Engineer: A phenylalanine sits in a loop at this site on TsaE, the bacterial tRNA threonylcarbamoyladenosine biosynthesis protein. How does a 65-residue minibinder fit around it?

Target: METAAEWSFDSTSEADTRRLGALLAAQLVPGTVIALNGNLGAGKTRLVQAISAALGVDPSEVNSPTFVLVQEYEGQLPLYHFDTYRLKDTDEFLELGADELLYAEGVCLIEWAEKVSEVLPRDVLQITITHASETARRFEFSGLGPRSAKIIAALKTIG

Starting binder: QSKLRYARLRLPLANSPEGRSITIRVLFLKDEEDKKKQIEHLLEIAKNVTPEAQEKIRKVIEEIQ

Folding the sequences together gives this model.
């Protein structure tokens, strides 16, 4: 492993995004940390809903935790859904007990992860979401660590 | 001095025969408009949880205010 593994996926519909979420969910293992980067409305929460649904969580229970900050769901794996948008700094992130969750045996899904990048583990699956149009999104995956690289390699084979 | 305050609430869902729950971690925000949005979000969550969980939410809302 010399450089970051990379993959991209283009979605033109909610159904495409649900399919991406299902493909990704099938590759997740305990301890996976996912950083979701992208502007407001880019589709970060929609991707979390798709992943969660594929892991057996009712998607109606999944909404943006912007004003709550962390929501924990009970799926086939525990899901820890963070939104750091309203946080001032990494100290507030850590004081929520984020390090407990980052090192647990679930999956962390962190919206606006750029704000807390300095305290994330090295093995983070980065997903950057950009608009291509009103209904089209580009999802760019990258990862340096062995867990993230394995996930990306599997996605390249399937997708 | 930055004293972090948060509440961790395990909230059993009202329509879950298996006893499923949602767990939230609520950071007490400082901005008054953010507090209002936080309370609105907590009230939406309360619609789908048991009466005992609703009481937990009510206590957190009182602390926010």
């Amino acid at each position: 492993m010399e450089t970051a593994a990379e993959w991209s996926f283009d979605s033109t519909s909610e159904a495409d995004t649900r399919r991406l979420g299902a493909l990704l969910a099938a590759q997740l293992v305990p301890g996976t940390v996912i950083a979701l980067n992208g502007n407001l409305g880019a589709g970060k929460t929609r991707l979390v809903q798709a992943i969660s649904a594929a892991l057996g969580v009712d998607p109606s229970e999944v909404n943006s935790p912007t004003f709550v900050l962390v929501q924990e769901y009970e799926g086939q794996l525990p899901l820890y859904h963070f939104d750091t948008y309203r946080l001032k700094d990494t100290d507030e992130f850590l004081e929520l007990g984020a390090d407990e969750l980052l090192y647990a045996e679930g999956v962390c899904l962190i919206e606006w992860a750029e704000k807390v990048s300095e305290v994330l583990p090295r093995d983070v699956l980065q997903i950057t979401i950009t608009h291509a149009s009103e209904t089209a999104r580009r999802f760019e995956f990258s990862g340096l660590g062995p867990r993230s690289a394995k996930i990306i390699a599997a996605l390249k084979t399937i997708g | 001095q930055s004293k972090l305050r948060y509440a961790r609430l395990r909230l059993p869902l009202a329509n879950s025969p298996e006893g499923r729950s949602i767990t939230i971690r609520v950071l007490f925000l400082k901005d008054e408009e953010d507090k209002k949005k936080q309370i609105e979000h907590l009230l939406e969550i309360a619609k789908n949880v048991t009466p005992e969980a609703q009481e937990k939410i009510r206590k957190v809302i009182e602390e926010i205010q």

Analyst: All structures and binding outcomes here are computed predictions, not measurements. The binder's first helix rests against that residue, target F67. Its second strand pairs with the target's backbone from V68 to E72, while binder arginines reach nearby target glutamates. Each trial mutates the template, meaning the best design so far.

Engineer: Is K37→E a gain-of-affinity mutation?

Analyst: No, predicted affinity is about unchanged, so the template stays. Both side chains lean on target F67 from the first helix, which suggests charge matters little here. Binder H41 loses its hydrogen bond to target N63 at no evident cost.

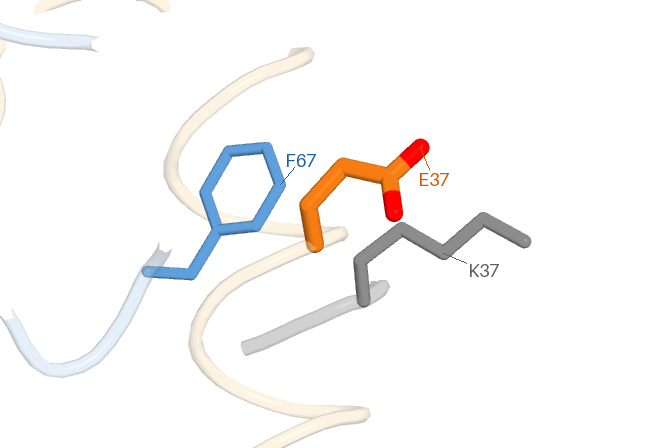
K37→E beside target F67, with the old side chain gray, the new one orange and target residues blue. Dashes in these pictures mark polar contacts in a single prediction; the discussion ignores those that don't recur across predictions.

Engineer: Pick the right word for binding with K37→G: stronger or weaker?

Analyst: Stronger, by prediction, and this becomes the template. Glycine, lacking a side chain, only grazes target F67. Binder D34 also comes off that ring, and H41 loses its bond to target N63. These losses don't explain the gain.

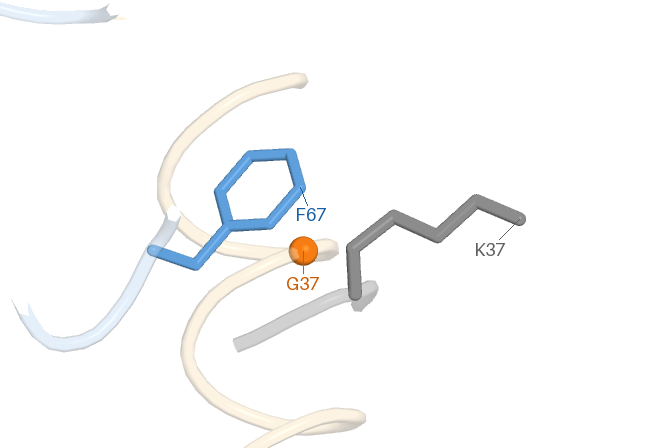
K37→G beside target F67.

Engineer: Does R20→F + Q38→M improve binding, or is it a liability?

Analyst: It's a predicted liability, so the template stands. In a binder loop, phenylalanine gives up arginine's salt bridges to target D58 and E61. On the helix, methionine still meets target F67 but loses glutamine's hydrogen bond to its backbone. Either polar loss could be responsible.

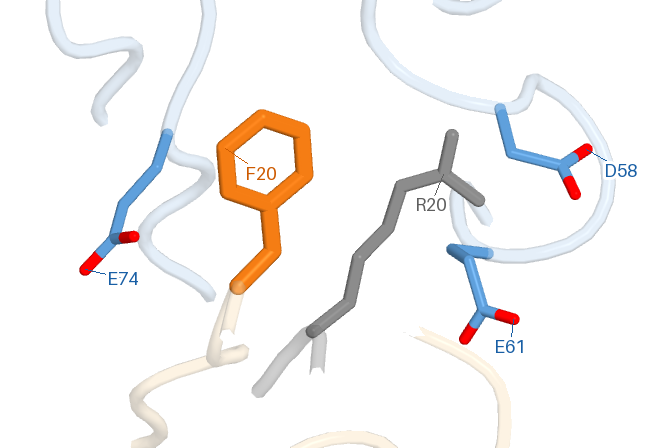
R20→F with target D58, E61 and E74.

Engineer: Is R5→K + L13→Y + R25→Y + L27→F neutral for binding?

Analyst: No, it's modelled as detrimental and isn't kept. On the second strand, Y25 preserves backbone pairing and hydrogen-bonds to target E72, but loses arginine's salt bridges to E72 and E100 and its bonds to the L96 and G97 backbone. K5 drops the bridges to target E92 and E95, F27 leaves E92, and Y13 stays against E61. Poorer charge pairing with this acidic surface is a plausible cause.

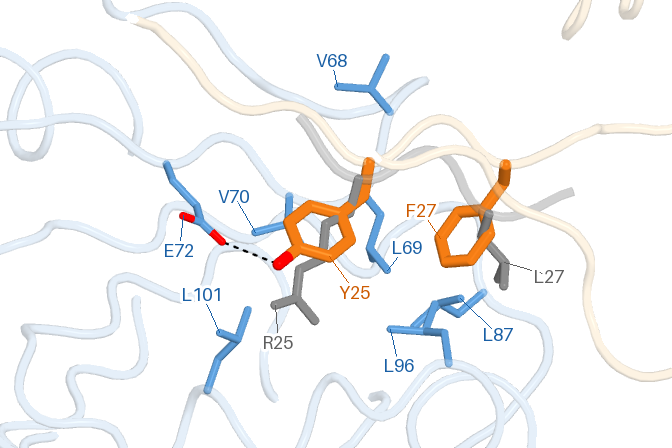
R25→Y + L27→F with target L69, V70, E72, L96 and L101.

Engineer: Is R5→K + I24→T something I'd regret ordering?

Analyst: Probably; predicted binding gets worse, and the template holds. K5 touches target E95 without arginine's salt bridges. On the strand, threonine trades isoleucine's packing against target V68 and Q71 for a hydrogen bond to the V70 backbone. Lost charge pairing or lost nonpolar cover may be to blame, even though binder V26 and L42 now reach V68.

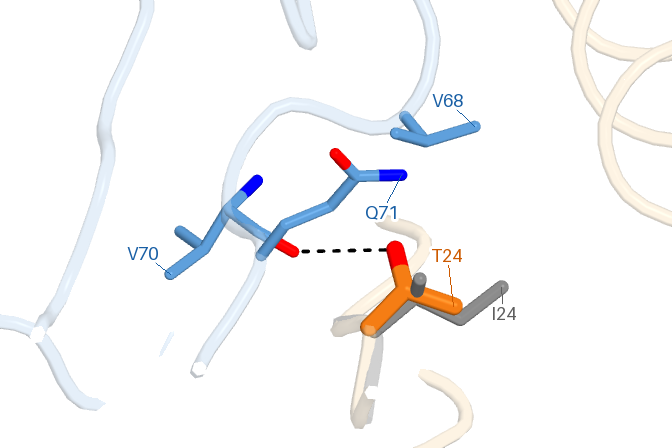
I24→T with target V68, V70 and Q71.

Engineer: Does L27→M + L29→F + H41→Q + N48→L bind more tightly than the template?

Analyst: Yes, it's predicted to, and it takes over as template. Like histidine, Q41 sits against target P65 and V68, but it adds hydrogen bonds to N63 and the backbone of S64, F67 and V68. An amide both donates and accepts such bonds, which suits an exposed loop. Binder F29 settles onto target F67, L69 and R86, where leucine made little contact. M27 pairs with the target V68 backbone and swaps L96 for L87, while L48 only skims S60 and E61. No single mutation can take the credit.

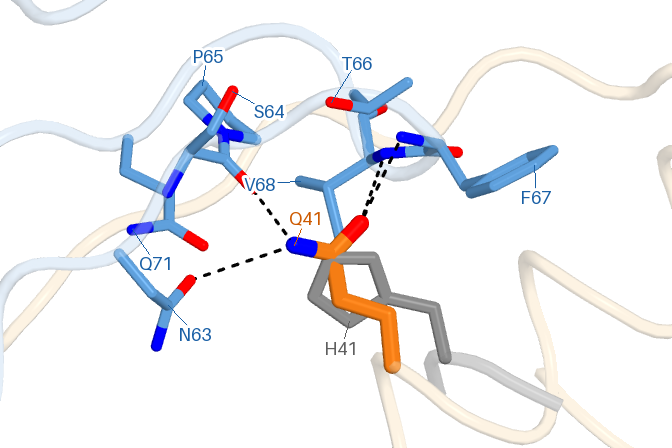
H41→Q with the target loop from N63 to V68, and Q71.

Engineer: Does F29→W + Q38→L gain affinity?

Analyst: No, computed affinity is about the same, and neither is adopted. Tryptophan loses the binder loop's hold on target F67, L69 and R86. Leucine gives up the hydrogen bond to target F67 but packs against both F67 and V68. The new packing may offset the losses.

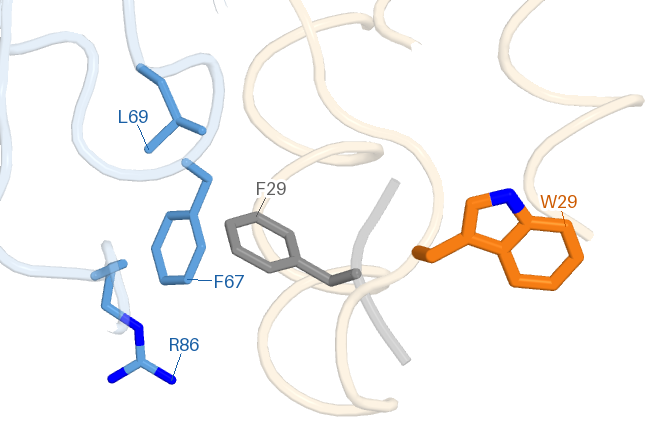
F29→W with target F67, L69 and R86.

Engineer: Stronger or weaker with V26→L + F28→A?

Analyst: Stronger in the prediction, so both enter the template. The longer leucine reaches from the strand onto target V68, which valine only brushed. Position 28 has no lasting contact either way. Binder R25 and M27 gain packing with target L96, and D34 with F67, though some other contacts lapse. Better nonpolar fit is plausible, but an indirect effect of alanine is possible too.

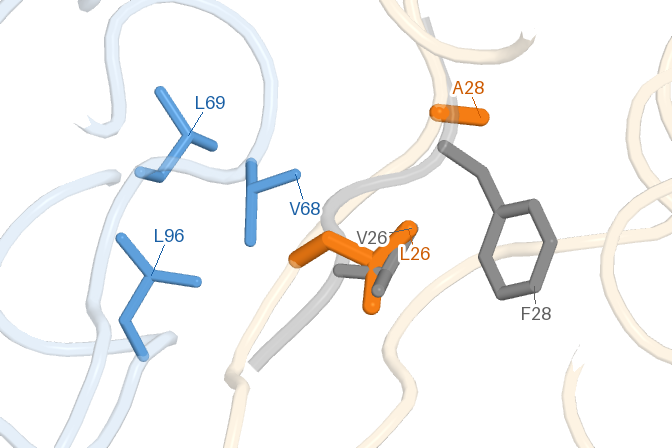
V26→L + F28→A with target V68, L69 and L96.

Engineer: Is I22→K + L26→V + M27→L + E32→P an improvement or a liability?

Analyst: A large predicted liability, and it's discarded. K22 hydrogen-bonds to the target E61 backbone, V26 and L27 still pack, and P32 stays off the interface. However, binder R10 loses its bridge to target E74, and R20 its bonds to the G56 and E74 backbone. Lysine might displace these arginines, or proline might alter the first helix; the cause isn't isolated.

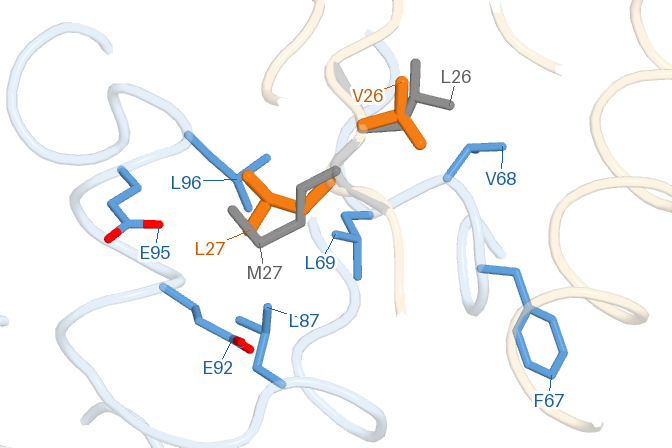
M27→L + L26→V with target V68, L69, E92 and L96.

Engineer: Is Y6→N a neutral change?

Analyst: Yes, neutral as modelled, so the template keeps tyrosine. On the first strand, asparagine loses the ring's contact with target L96 and hardly reaches E95. Binder R20 gains a bridge to target E61 while losing other bonds. The ring appears dispensable.

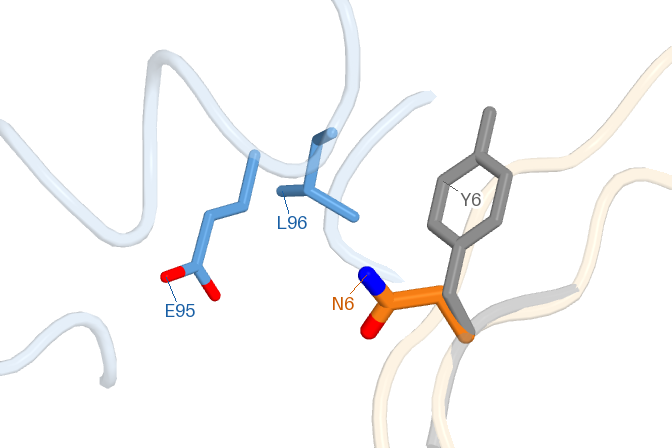
Y6→N with target E95 and L96.

Engineer: Would I regret ordering R10→K + I22→V + I24→M + L42→F?

Analyst: Probably; binding is expected to worsen, so none carries forward. On the second strand, V22 gains packing with target E61 and Y73, and M24 with Q71. But the shorter K10 loses the bridge to target E74, and helix positions 42 and 45 both leave V68. Those losses may outweigh the gains.

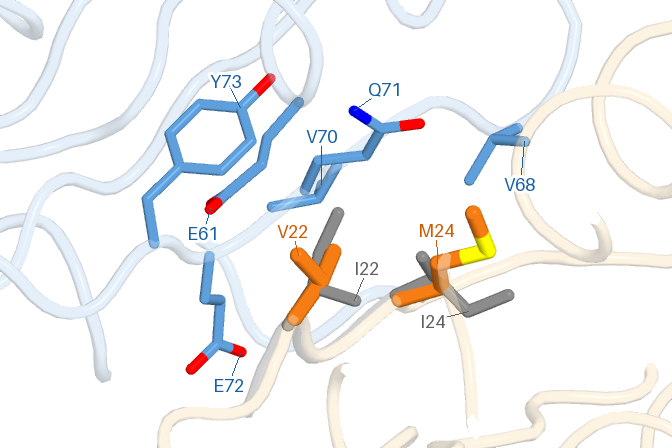
I24→M + I22→V with target E61, V68, Q71 and Y73.

Engineer: Does L26→R + M27→F + F29→L + I45→E bind more tightly than the template?

Analyst: No, predicted binding is weaker, and the template remains. R26 puts a charged side chain against nonpolar target V68, while E45 abandons isoleucine's contact there. L29 keeps target F67 but loses L69 and R86, and F27 adds L69 and L87. Surrounding V68 with charges may be part of the cost.

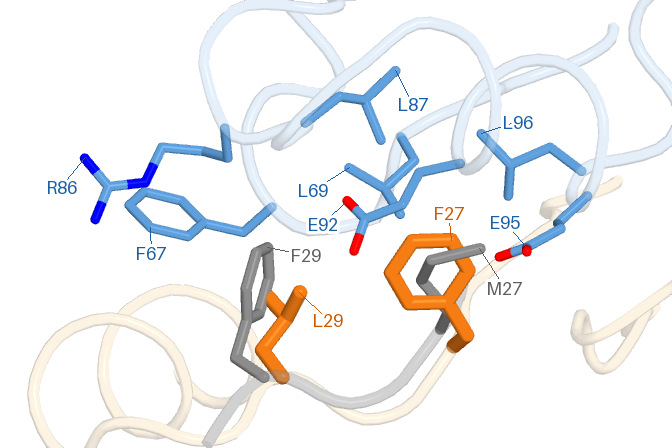
M27→F + F29→L with target F67, L69, R86 and L87.

Engineer: Does R8→A + L13→I + Q41→R + I45→K raise affinity?

Analyst: No, computed affinity falls sharply, and the set is dropped. Alanine removes a salt bridge to target E72. R41 keeps the bond to the target S64 backbone but loses those to F67 and V68. K45 leaves target V68 for N63 and Q71, while I13 stays on E61. A looser grip on the target loop probably contributes.

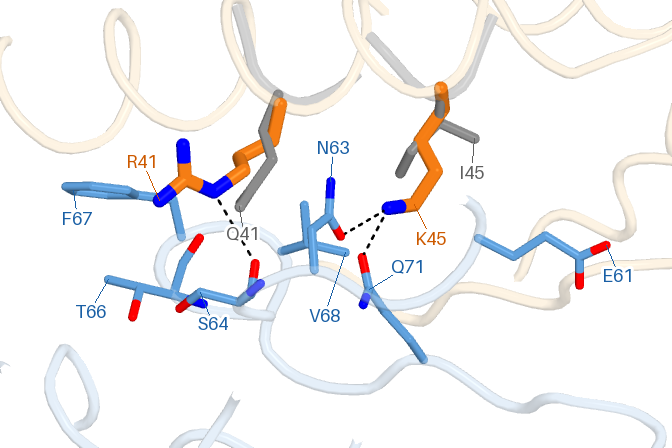
Q41→R + I45→K with target N63, S64, F67, V68 and Q71.

Engineer: Which word fits Y6→T + K30→D + E63→Q: stronger or weaker?

Analyst: Stronger, as predicted binding goes, making this the template. Position 6 shifts from target L96 to E95, which binder R5 now bridges, and M27 regains target L69. In the binder loop, D30 lies just within reach of target K88, where an acid should suit better than lysine. Binder Q63, on the second helix, makes no stable contact. Their separate shares are unknown.

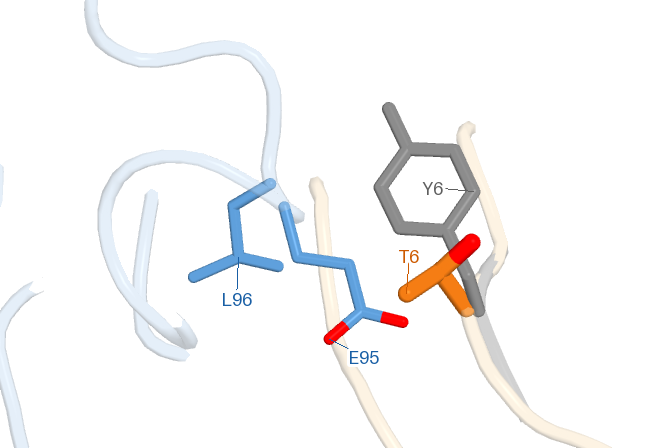
Y6→T with target E95 and L96.

Engineer: Does R10→K + L26→F + M27→I + A53→G help binding or hurt it?

Analyst: Neither; it's predicted to be neutral, leaving the template unchanged. F26 still covers target V68, and I27 still meets L69, E92 and L96, suggesting some freedom among nonpolar side chains. Position 10 only grazes target E74 before and after, and binder position 53 stays clear. Binder R8 loses its bridge to target E72 without a net penalty.

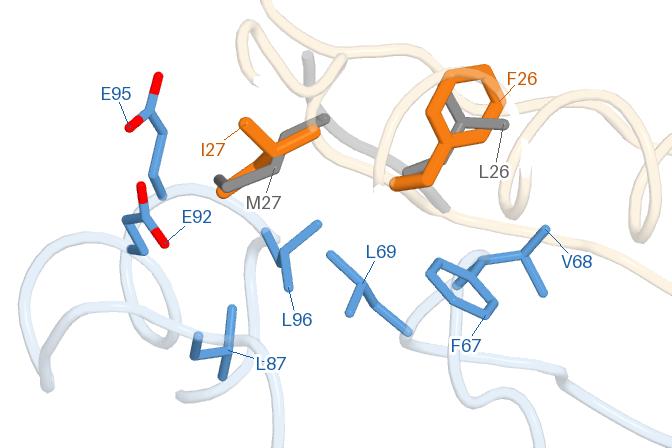
M27→I + L26→F with target V68, L69, E92 and L96.

Engineer: Is T23→R + R25→I + Q41→V neutral as far as binding goes?

Analyst: No, it's predicted to be severely detrimental and isn't retained. Strand pairing survives at 23 and 25, and R23 adds bridges to target E72 and E74. But I25 loses the bridges to target E72 and E100, the L96 backbone bond and contact with L101. V41 touches target L69, and its side chain cannot hydrogen-bond to the loop. The new bridges apparently cannot replace these polar networks.

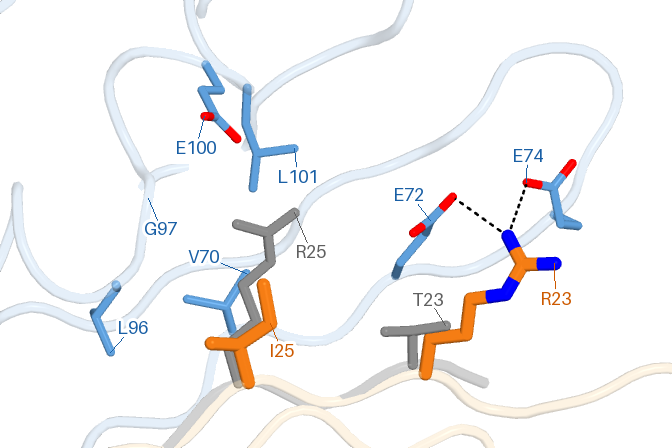
R25→I + T23→R with target V70, E72, E74, L96, E100 and L101.

Engineer: Which design is best overall?

Analyst: The one carrying Y6→T + V26→L + L27→M + F28→A + L29→F + K30→D + K37→G + H41→Q + N48→L + E63→Q. Its predicted binding is far better than the starting binder's, and its interface is modelled with confidence.

Final binder: QSKLRTARLRLPLANSPEGRSITIRLMAFDDEEDKKGQIEQLLEIAKLVTPEAQEKIRKVIEQIQ

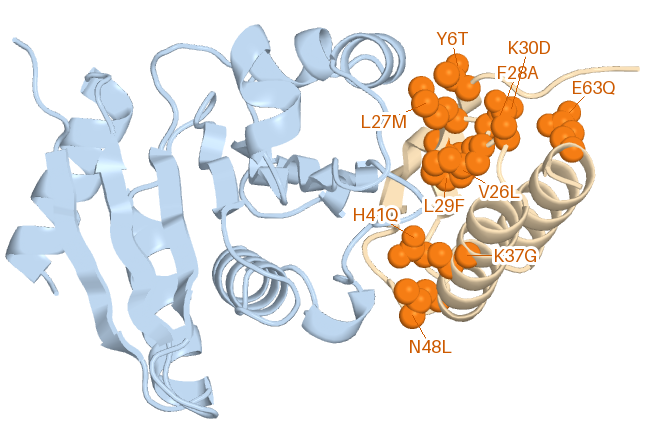
The final complex, with the target pale blue, the binder pale orange and side chains that differ from the start as orange spheres.

Engineer: What does this target want from a binder?

Analyst: The predictions favor a strand that pairs with target E72 and V70 through binder positions 23 and 25, with arginine at 25 reaching target E72 and E100. They favor glutamine at 41 to bond with the target loop's backbone, supported by binder Q38 and D34 around target F67. Nonpolar side chains at 24, 26 and 45 cover target V68, another at 27 meets L69 and L96, and F29 rests on F67, though that contact seems replaceable. Glycine at 37 is the only gain traced to a single mutation, and its reason is unclear.

They disfavor variants that replace binder R25, put arginine or valine at 41, remove arginine from 5 or 20, or swap the nonpolar cover of target V68 for polar or charged side chains. Those warnings come from combined mutations, so each remains an inference.